# Recognition of a DUF4265 domain by a minibinder

The surface that the binder covered on this DUF4265 domain-containing protein was made mostly of loops and strands. It combined an exposed strand edge, a patch of aromatic, leucine and proline side chains, and scattered charges, most of them acidic. The 93-residue minibinder met it with a short strand and the face of its second helix, with the other helices at the margins.

Target sequence: MSSPDAGPPRPSRDERPPRDERPSPDAGRRIKVWFRFVPREDWLPYETEGLWATRLSADTARVDNVPFLQDGVAEGETVRFTTDADGVHWSTGRVADSGNCTVRVLPLPDGPLGRDARAVHERLAPFGLGGEVFSADFPLVAFTVPGGADLRAIKELLVRGEEEGWWHFEVSCATEAWGEA

Starting binder sequence: SRLRAELFAVVDAFRALLAEVGDDDDDDGADAIHDGALDLDENSPAYLRGALRYYIWWIKRVANDPNISEARLRDELEKSRETVEVLRGRVNA

Predicted complex (target, then binder):
Amino acid sequence: MSSPDAGPPRPSRDERPPRDERPSPDAGRRIKVWFRFVPREDWLPYETEGLWATRLSADTARVDNVPFLQDGVAEGETVRFTTDADGVHWSTGRVADSGNCTVRVLPLPDGPLGRDARAVHERLAPFGLGGEVFSADFPLVAFTVPGGADLRAIKELLVRGEEEGWWHFEVSCATEAWGEA
Amino acid sequence: SRLRAELFAVVDAFRALLAEVGDDDDDDGADAIHDGALDLDENSPAYLRGALRYYIWWIKRVANDPNISEARLRDELEKSRETVEVLRGRVNA
Repeated sequence: MSSPDAGPPRPSRDERPPRDERPSPDAGRRIKVWFRFVPREDWLPYETEGLWATRLSADTARVDNVPFLQDGVAEGETVRFTTDADGVHWSTGRVADSGNCTVRVLPLPDGPLGRDARAVHERLAPFGLGGEVFSADFPLVAFTVPGGADLRAIKELLVRGEEEGWWHFEVSCATEAWGEA
Repeated sequence: SRLRAELFAVVDAFRALLAEVGDDDDDDGADAIHDGALDLDENSPAYLRGALRYYIWWIKRVANDPNISEARLRDELEKSRETVEVLRGRVNA
């Protein structure tokens, strides 16, 4: 009933022993790594989030997208993962941080910016931050804030925007430098 | 506080509309790439669910803010009632 693995014959092989410095054959491949979490009350209902990543070894990958939903992970971080029977990669935790923060901004529907993710992006663009928009119907904008950015000025803008009723913001992944700024 | 109770009634109206649209049975995770949002019809179930969730979040936040003025609560109540009727029309279309 079940088919055997009928992959192509292996080519003539190089008999050299594996080198300990050599990455796995899958290193550098783009894969999707899934994260599980408990959804927040009265927020988006998702229990998982899939992020694109660059595979670094058999069970580690560097995150290549800014997370919208999970906390404690930023773009550029290395995570460990397991692969289930269906071939899906599931994060088991962060193993190296990137020095980056994740900031998420949601404009207030009745605020001066309206429901406009582009207006949010425009406010942060002078700091060189590109944002990704979650959806048109729920215009959450997620930013990767690198460690070398002007953290104090960014924090001051975010706080001012909240005070002025432009948006709600969250720092879902903060570095020590963010806390000290 | 009477205005706050009315705002919570508006939240309940949004929740009833969300229930009428129905849950997405295969909505078990967010994709980091937002391809669906770029193509969504504003009258589609997927768009309406997201919009309803956005307004539920917002109006609950307003209703729970102890520092918001009575004038602002009254303004938000009026605007939110109008929004409920706009979205009700789309849900029932």

All structures and binding changes here were computed from modelled interfaces, and none was measured. Each candidate carried substitutions in the binder and was compared with the template, the best design up to that point.

## Asp27 to Tyr, Tyr54 to Lys, Glu76 to Asp

This candidate scored far below the starting template, and no reliable complex could be modelled. The binder's Tyr54, on helix 2, had lain against target Leu106, Pro109, Arg115, Phe138 and Pro139 and hydrogen-bonded to the backbone of Pro107. A flexible, charged lysine probably replaced that ring poorly, although its effect was not isolated. Binder Asp27 had lacked a stable contact, and aspartate at 76 retained a negative charge that had sat near target Asp110.

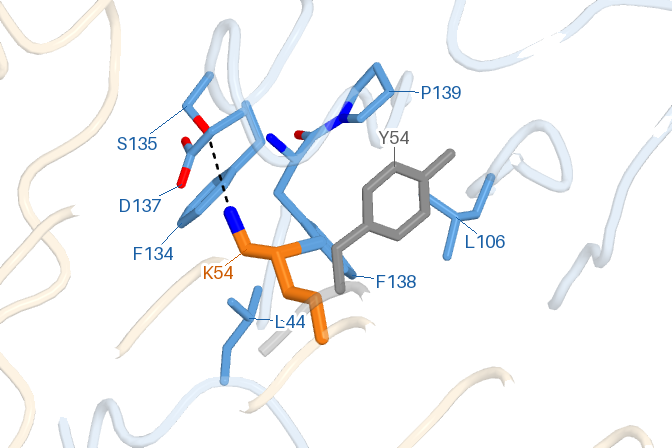
Tyr54 to Lys near target Leu106, Phe138 and Pro139, with the old side chain gray, the new one orange and target residues blue. These views use one predicted model apiece and draw its polar contacts as dashes; the text goes by what most predictions agree on, which may be fewer bonds.

## Ile33 to Leu, Ala51 to Met, Tyr54 to Phe

A large loss was predicted, again without a dependable binding arrangement. Phenylalanine kept the ring at binder position 54 but lacked the hydroxyl for bonding to target Pro107. Methionine added bulk where Ala51 had grazed target Asp137. Either change could have mattered, while the binder's Ile33 had held no persistent contact.

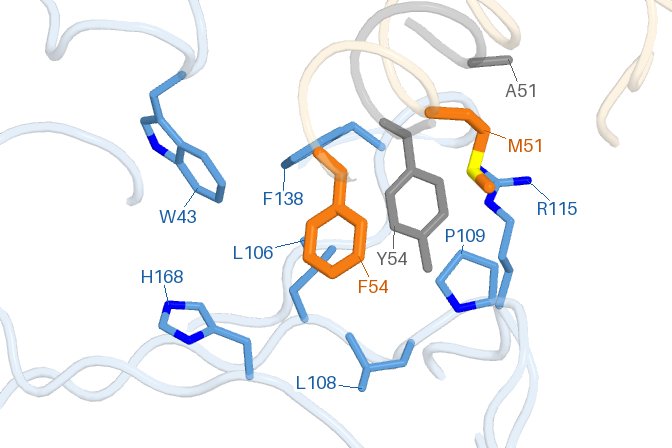
Tyr54 to Phe and Ala51 to Met, with target Leu106, Pro109, Arg115 and Phe138.

## Arg53 to Gln

This single substitution was expected to reduce affinity sharply. On helix 2, arginine had rested against target Pro45 and Phe138. Glutamine touched Leu44 and Pro45 but no longer Phe138, and a new salt bridge from binder Arg72 to target Asp110 did not compensate. Arginine's length and flat, charged tip may have suited the space between the proline and the aromatic ring.

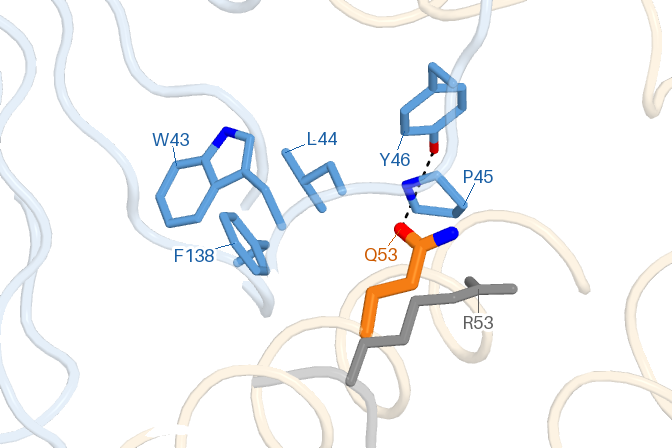
Arg53 to Gln beside target Leu44, Pro45 and Phe138.

## His34 to Val, Tyr47 to His, Tyr54 to Leu

These substitutions scored far below the template and left the binder's placement uncertain. Its His34 had touched target Phe68, and its Tyr47 had covered target Ala136 and Asp137. Leucine at 54 offered neither ring nor hydroxyl. Every replacement of Tyr54 had accompanied a large predicted loss, which suggested an important tyrosine, though it was never changed alone.

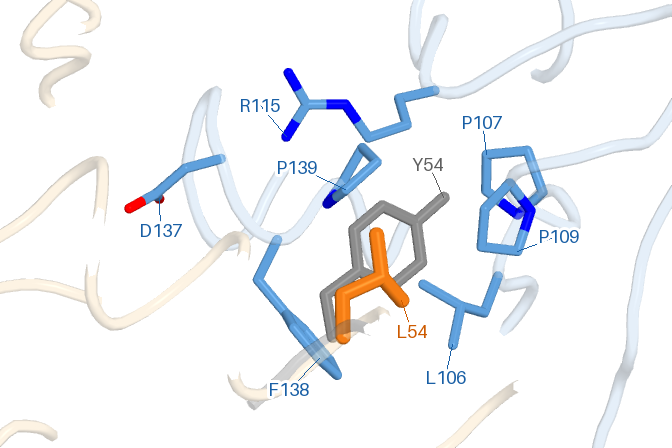
Tyr54 to Leu among target Leu106, Pro107, Pro109, Phe138 and Pro139.

## Glu76 to Lys

Reversing this charge on helix 3 brought a predicted gain. Glutamate had pressed against the similarly charged target Asp110, whereas lysine formed a salt bridge with it. Relief of repulsion and the new attraction probably both helped, even though binder Trp58 lost contact with target Leu108. The candidate became the template.

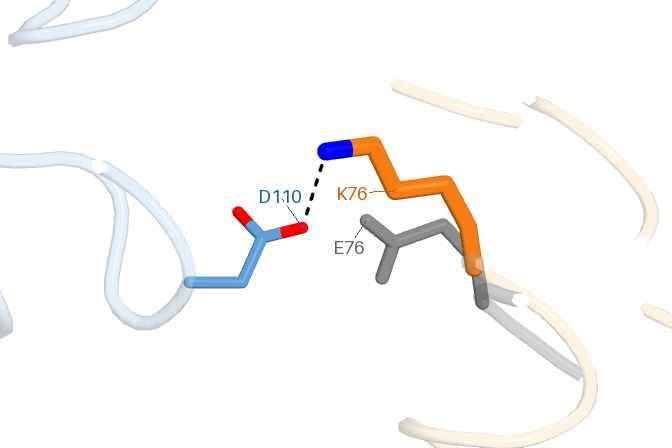
Glu76 to Lys next to target Asp110.

## Leu40 to Phe

Phenylalanine in this binder loop scored below the template. Both the old and new side chains only brushed target Asp137, so the ring added no useful packing. The contacts did not explain the predicted loss.

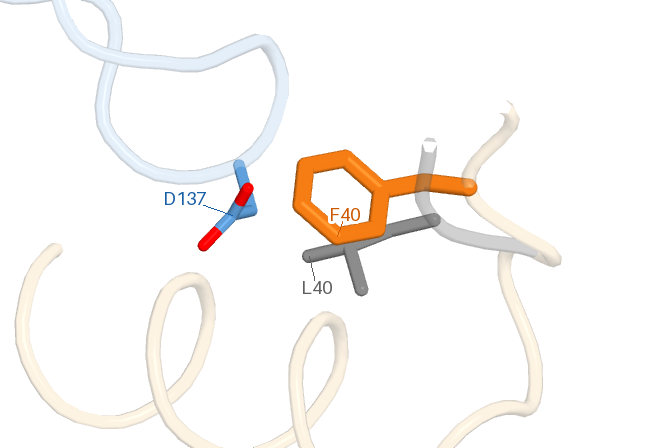
Leu40 to Phe near target Asp137.

## Ile33 to Trp, Ala51 to His, Arg61 to Ile

The combination was expected to reduce affinity greatly. Tryptophan on the binder's strand traded a faint contact with target Phe134 for packing on Glu132, and His51 hydrogen-bonded to target Arg115 and the Asp137 backbone. Isoleucine at 61 still touched target His168, but gave up arginine's hydrogen bond to it and its salt bridge with target Glu162. Those lost polar links, or the added bulk, may have outweighed the new contacts.

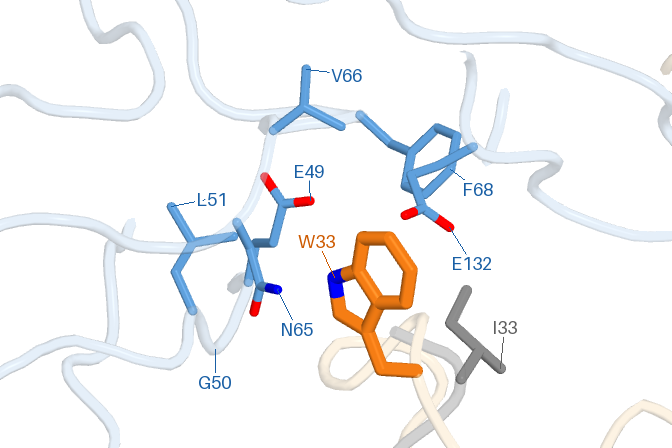
Ile33 to Trp, with target Gly50, Leu51, Phe68 and Glu132.

## Asp28 to Ala, Lys76 to Val, Lys79 to Leu

Together these scored above the template and were carried forward. Valine gave up the salt bridge to target Asp110 but stayed against it, joined by Leu79, where lysine had made no lasting contact. Binder Arg72 took over the salt bridge, and binder Trp58 regained target Leu108. Position 28 had no stable target contact before or after. Helix 3 apparently did well with nonpolar packing around Asp110 while a neighbor supplied the charge, but no one substitution could be credited.

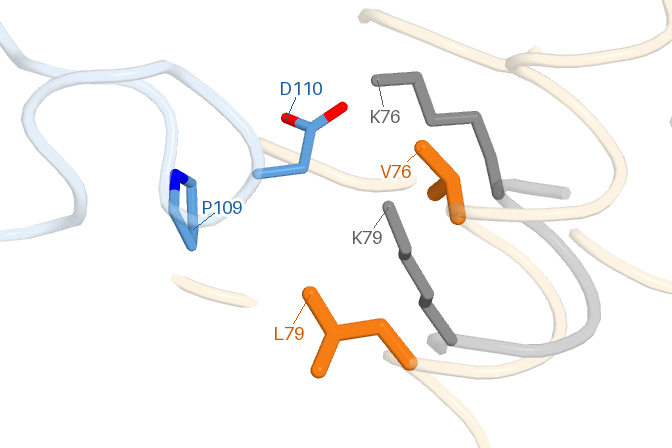
Lys76 to Val and Lys79 to Leu beside target Pro109 and Asp110.

## Arg53 to Gln

On the updated template, this substitution gave a predicted loss, smaller than before. Glutamine kept target Pro45 and again let go of Phe138. The repeat supported the inference that the shorter, neutral side chain filled this site less well.

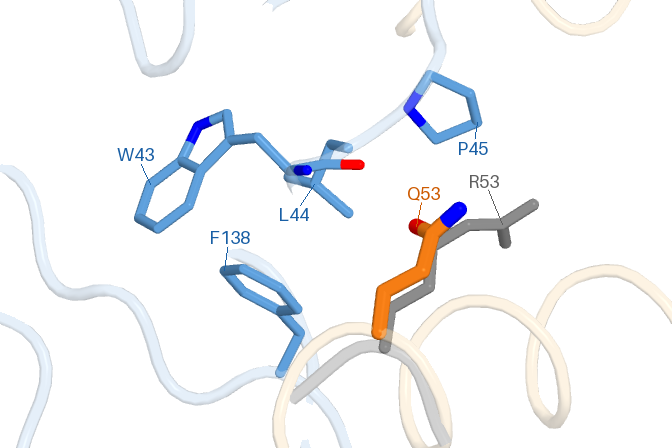
Arg53 to Gln, with target Trp43, Pro45 and Phe138.

## Ala51 to Val

Valine was expected to reduce affinity. It packed on target Asp137, which alanine had only skimmed, and the binder shifted. Despite some new contacts, binder Arg15 lost its salt bridge to target Asp42, Tyr47 left target Ala136, and Arg53 left target Pro45. Binder Glu42 also came near the like charge of target Asp137. There seemed to be little room for a larger side chain at 51.

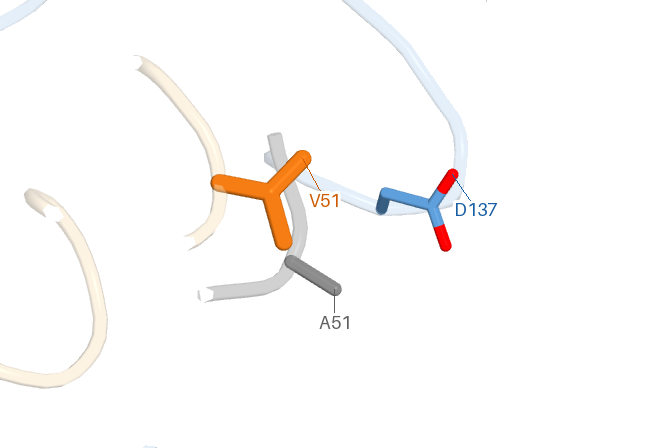
Ala51 to Val against target Asp137.

## His34 to Phe, Trp57 to Met, Trp58 to Met

A large predicted loss followed, with no trustworthy model of the complex. On helix 2, Trp57 had packed against target Trp43, Leu106, Leu108 and His168. Trp58 had covered target Leu108, Pro109 and Asp110, hydrogen-bonding to the last. Methionine could supply neither the broad ring nor its hydrogen-bond donor, a plausible cause. However, binder His34 had touched target Leu51, Asn65 and Phe68, and its replacement may also have contributed.

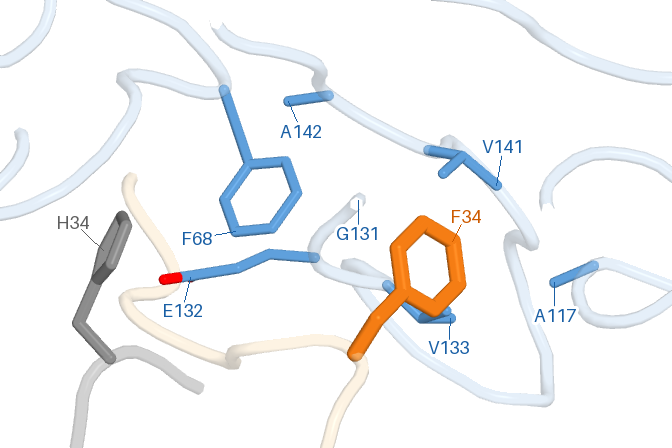
His34 to Phe, with the variant laid onto the earlier design's pose, near target Phe68, Glu132 and Val133.

## Asp27 to Asn, Arg53 to Ser, Lys60 to Arg

This candidate scored below the template. Binder position 27 remained without a stable partner, and Arg60 preserved lysine's salt bridge to target Asp42. Serine at 53 touched target Leu44 and Phe138 but lost Pro45, while binder Tyr47 lost target Ala136. Given the glutamine results, shortening Arg53 was the likeliest cause, though it was not isolated here.

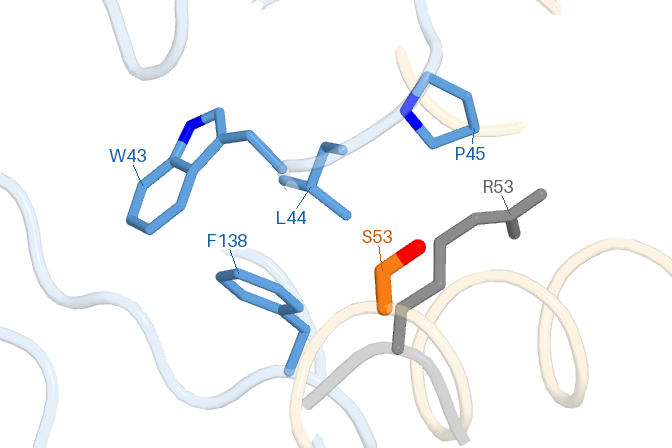
Arg53 to Ser, with target Leu44, Pro45 and Phe138.

## Ile33 to Asp, Tyr55 to Phe, Leu87 to Phe

These substitutions were expected to enhance affinity, and the candidate became the template. In the preceding design, Ile33 had packed on target Phe68 and Phe134, and aspartate instead formed a salt bridge with target Lys32. Phe55 lay against target Arg115, giving up tyrosine's hydrogen bond to it and its contact with Pro109. Phe87 just reached the same arginine, where leucine had made no stable contact, and binder Trp58 lost target Leu108. The charge pair and the aromatic rings beside arginine were both plausible contributors, but could not be separated.

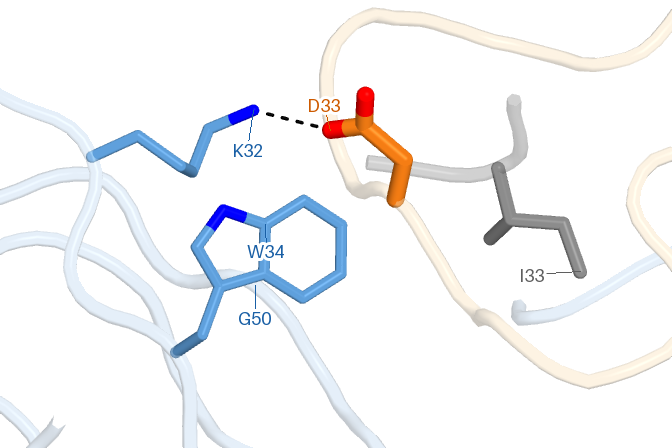
Ile33 to Asp, with the old binder laid onto the new pose, near target Lys32, Trp34 and Gly50.

## Leu40 to Lys

Lysine scored about level with the template and was not retained. It turned a marginal contact with target Asp137 into a salt bridge, and binder Leu38 gained packing on target Val133 and Ser135. Meanwhile, binder Asp33 lost its bridge to target Lys32, so the changes may have cancelled.

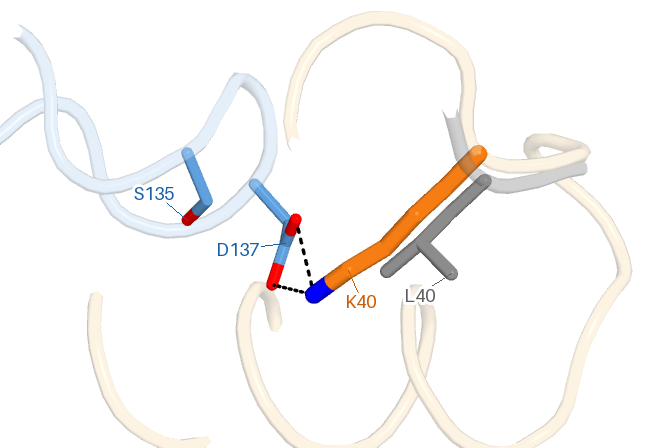
Leu40 to Lys near target Ser135 and Asp137.

## Gly50 to Phe

The predicted loss from this helix 2 substitution was large. The binder's glycine had lightly touched target Asp137 and Phe138. Phenylalanine reached target Leu44, Tyr46, Phe134 and Asp137, while binder Tyr47 lost target Ala136. Although contacts were added, the ring probably disturbed the helix's close fit.

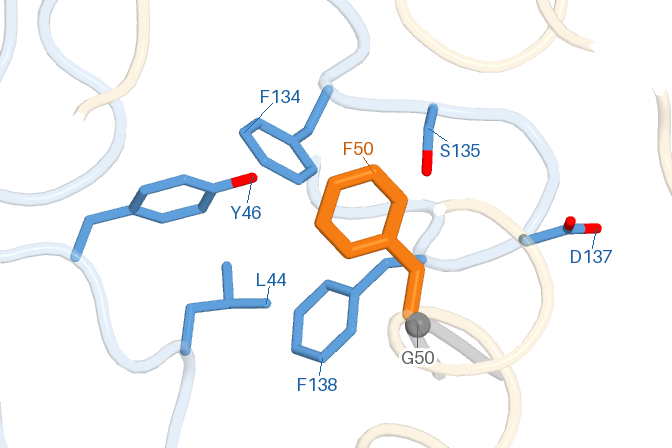
Gly50 to Phe among target Leu44, Tyr46, Phe134, Asp137 and Phe138.

## Asp35 to Asn

Predicted affinity was essentially unchanged, and the template stood. Neither side chain in this binder loop held a lasting target contact, consistent with the charge mattering little there.

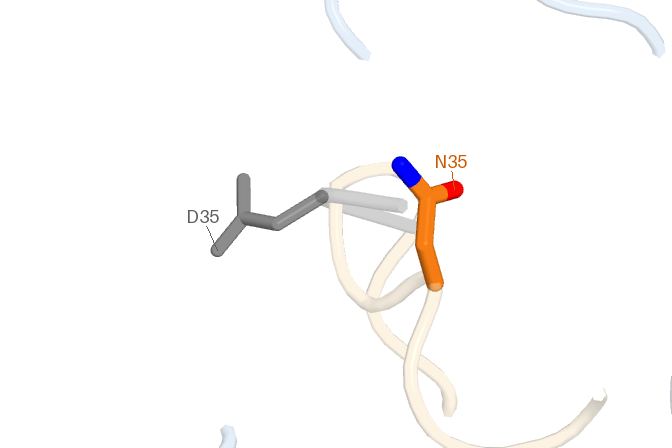
Asp35 to Asn, with the old binder laid onto the new pose and no target residue close enough to draw.

## The final design and the target's preferences

The best design carried Asp28 to Ala, Ile33 to Asp, Tyr55 to Phe, Glu76 to Val (by way of lysine), Lys79 to Leu and Leu87 to Phe. It scored far above the starting binder, and its interface was modelled with confidence.

Final binder sequence: SRLRAELFAVVDAFRALLAEVGDDDDDAGADADHDGALDLDENSPAYLRGALRYFIWWIKRVANDPNISEARLRDVLELSRETVEVFRGRVNA

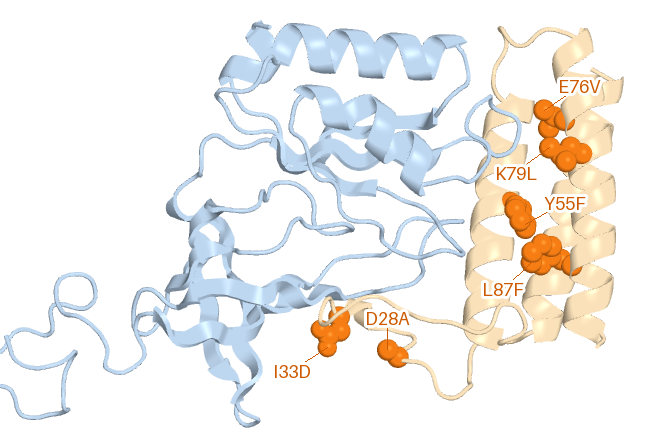
The final complex, with the target pale blue, the binder pale orange and side chains that differ from the start as orange spheres.

The predictions favored an aromatic center on the binder's helix 2: Tyr54 with its hydroxyl bonded to the target's Pro107 backbone, Trp57 against target Trp43, Leu106 and Leu108, and Trp58 over target Pro109 and Asp110. These were only ever replaced alongside other residues. Single substitutions gave more direct support for a long arginine at binder position 53 and for small residues at 50 and 51.

Around that center, the favored design matched charges. Binder Arg15 and Lys60 paired with target Asp42, Arg61 with target Glu162, Arg72 with target Asp110, and Asp33 with target Lys32. Binder Val76 and Leu79 packed beside target Asp110, and Phe55 against target Arg115. Backbone hydrogen bonds tied binder Ala30 and Ala32 to target Thr48 and Gly50.

The predictions weighed against an acidic residue at binder position 76, bulk at 50 or 51, a shorter side chain at 53, phenylalanine at 40, and combinations that replaced the central aromatics. Added contacts or salt bridges did not ensure a predicted gain when existing ones were lost.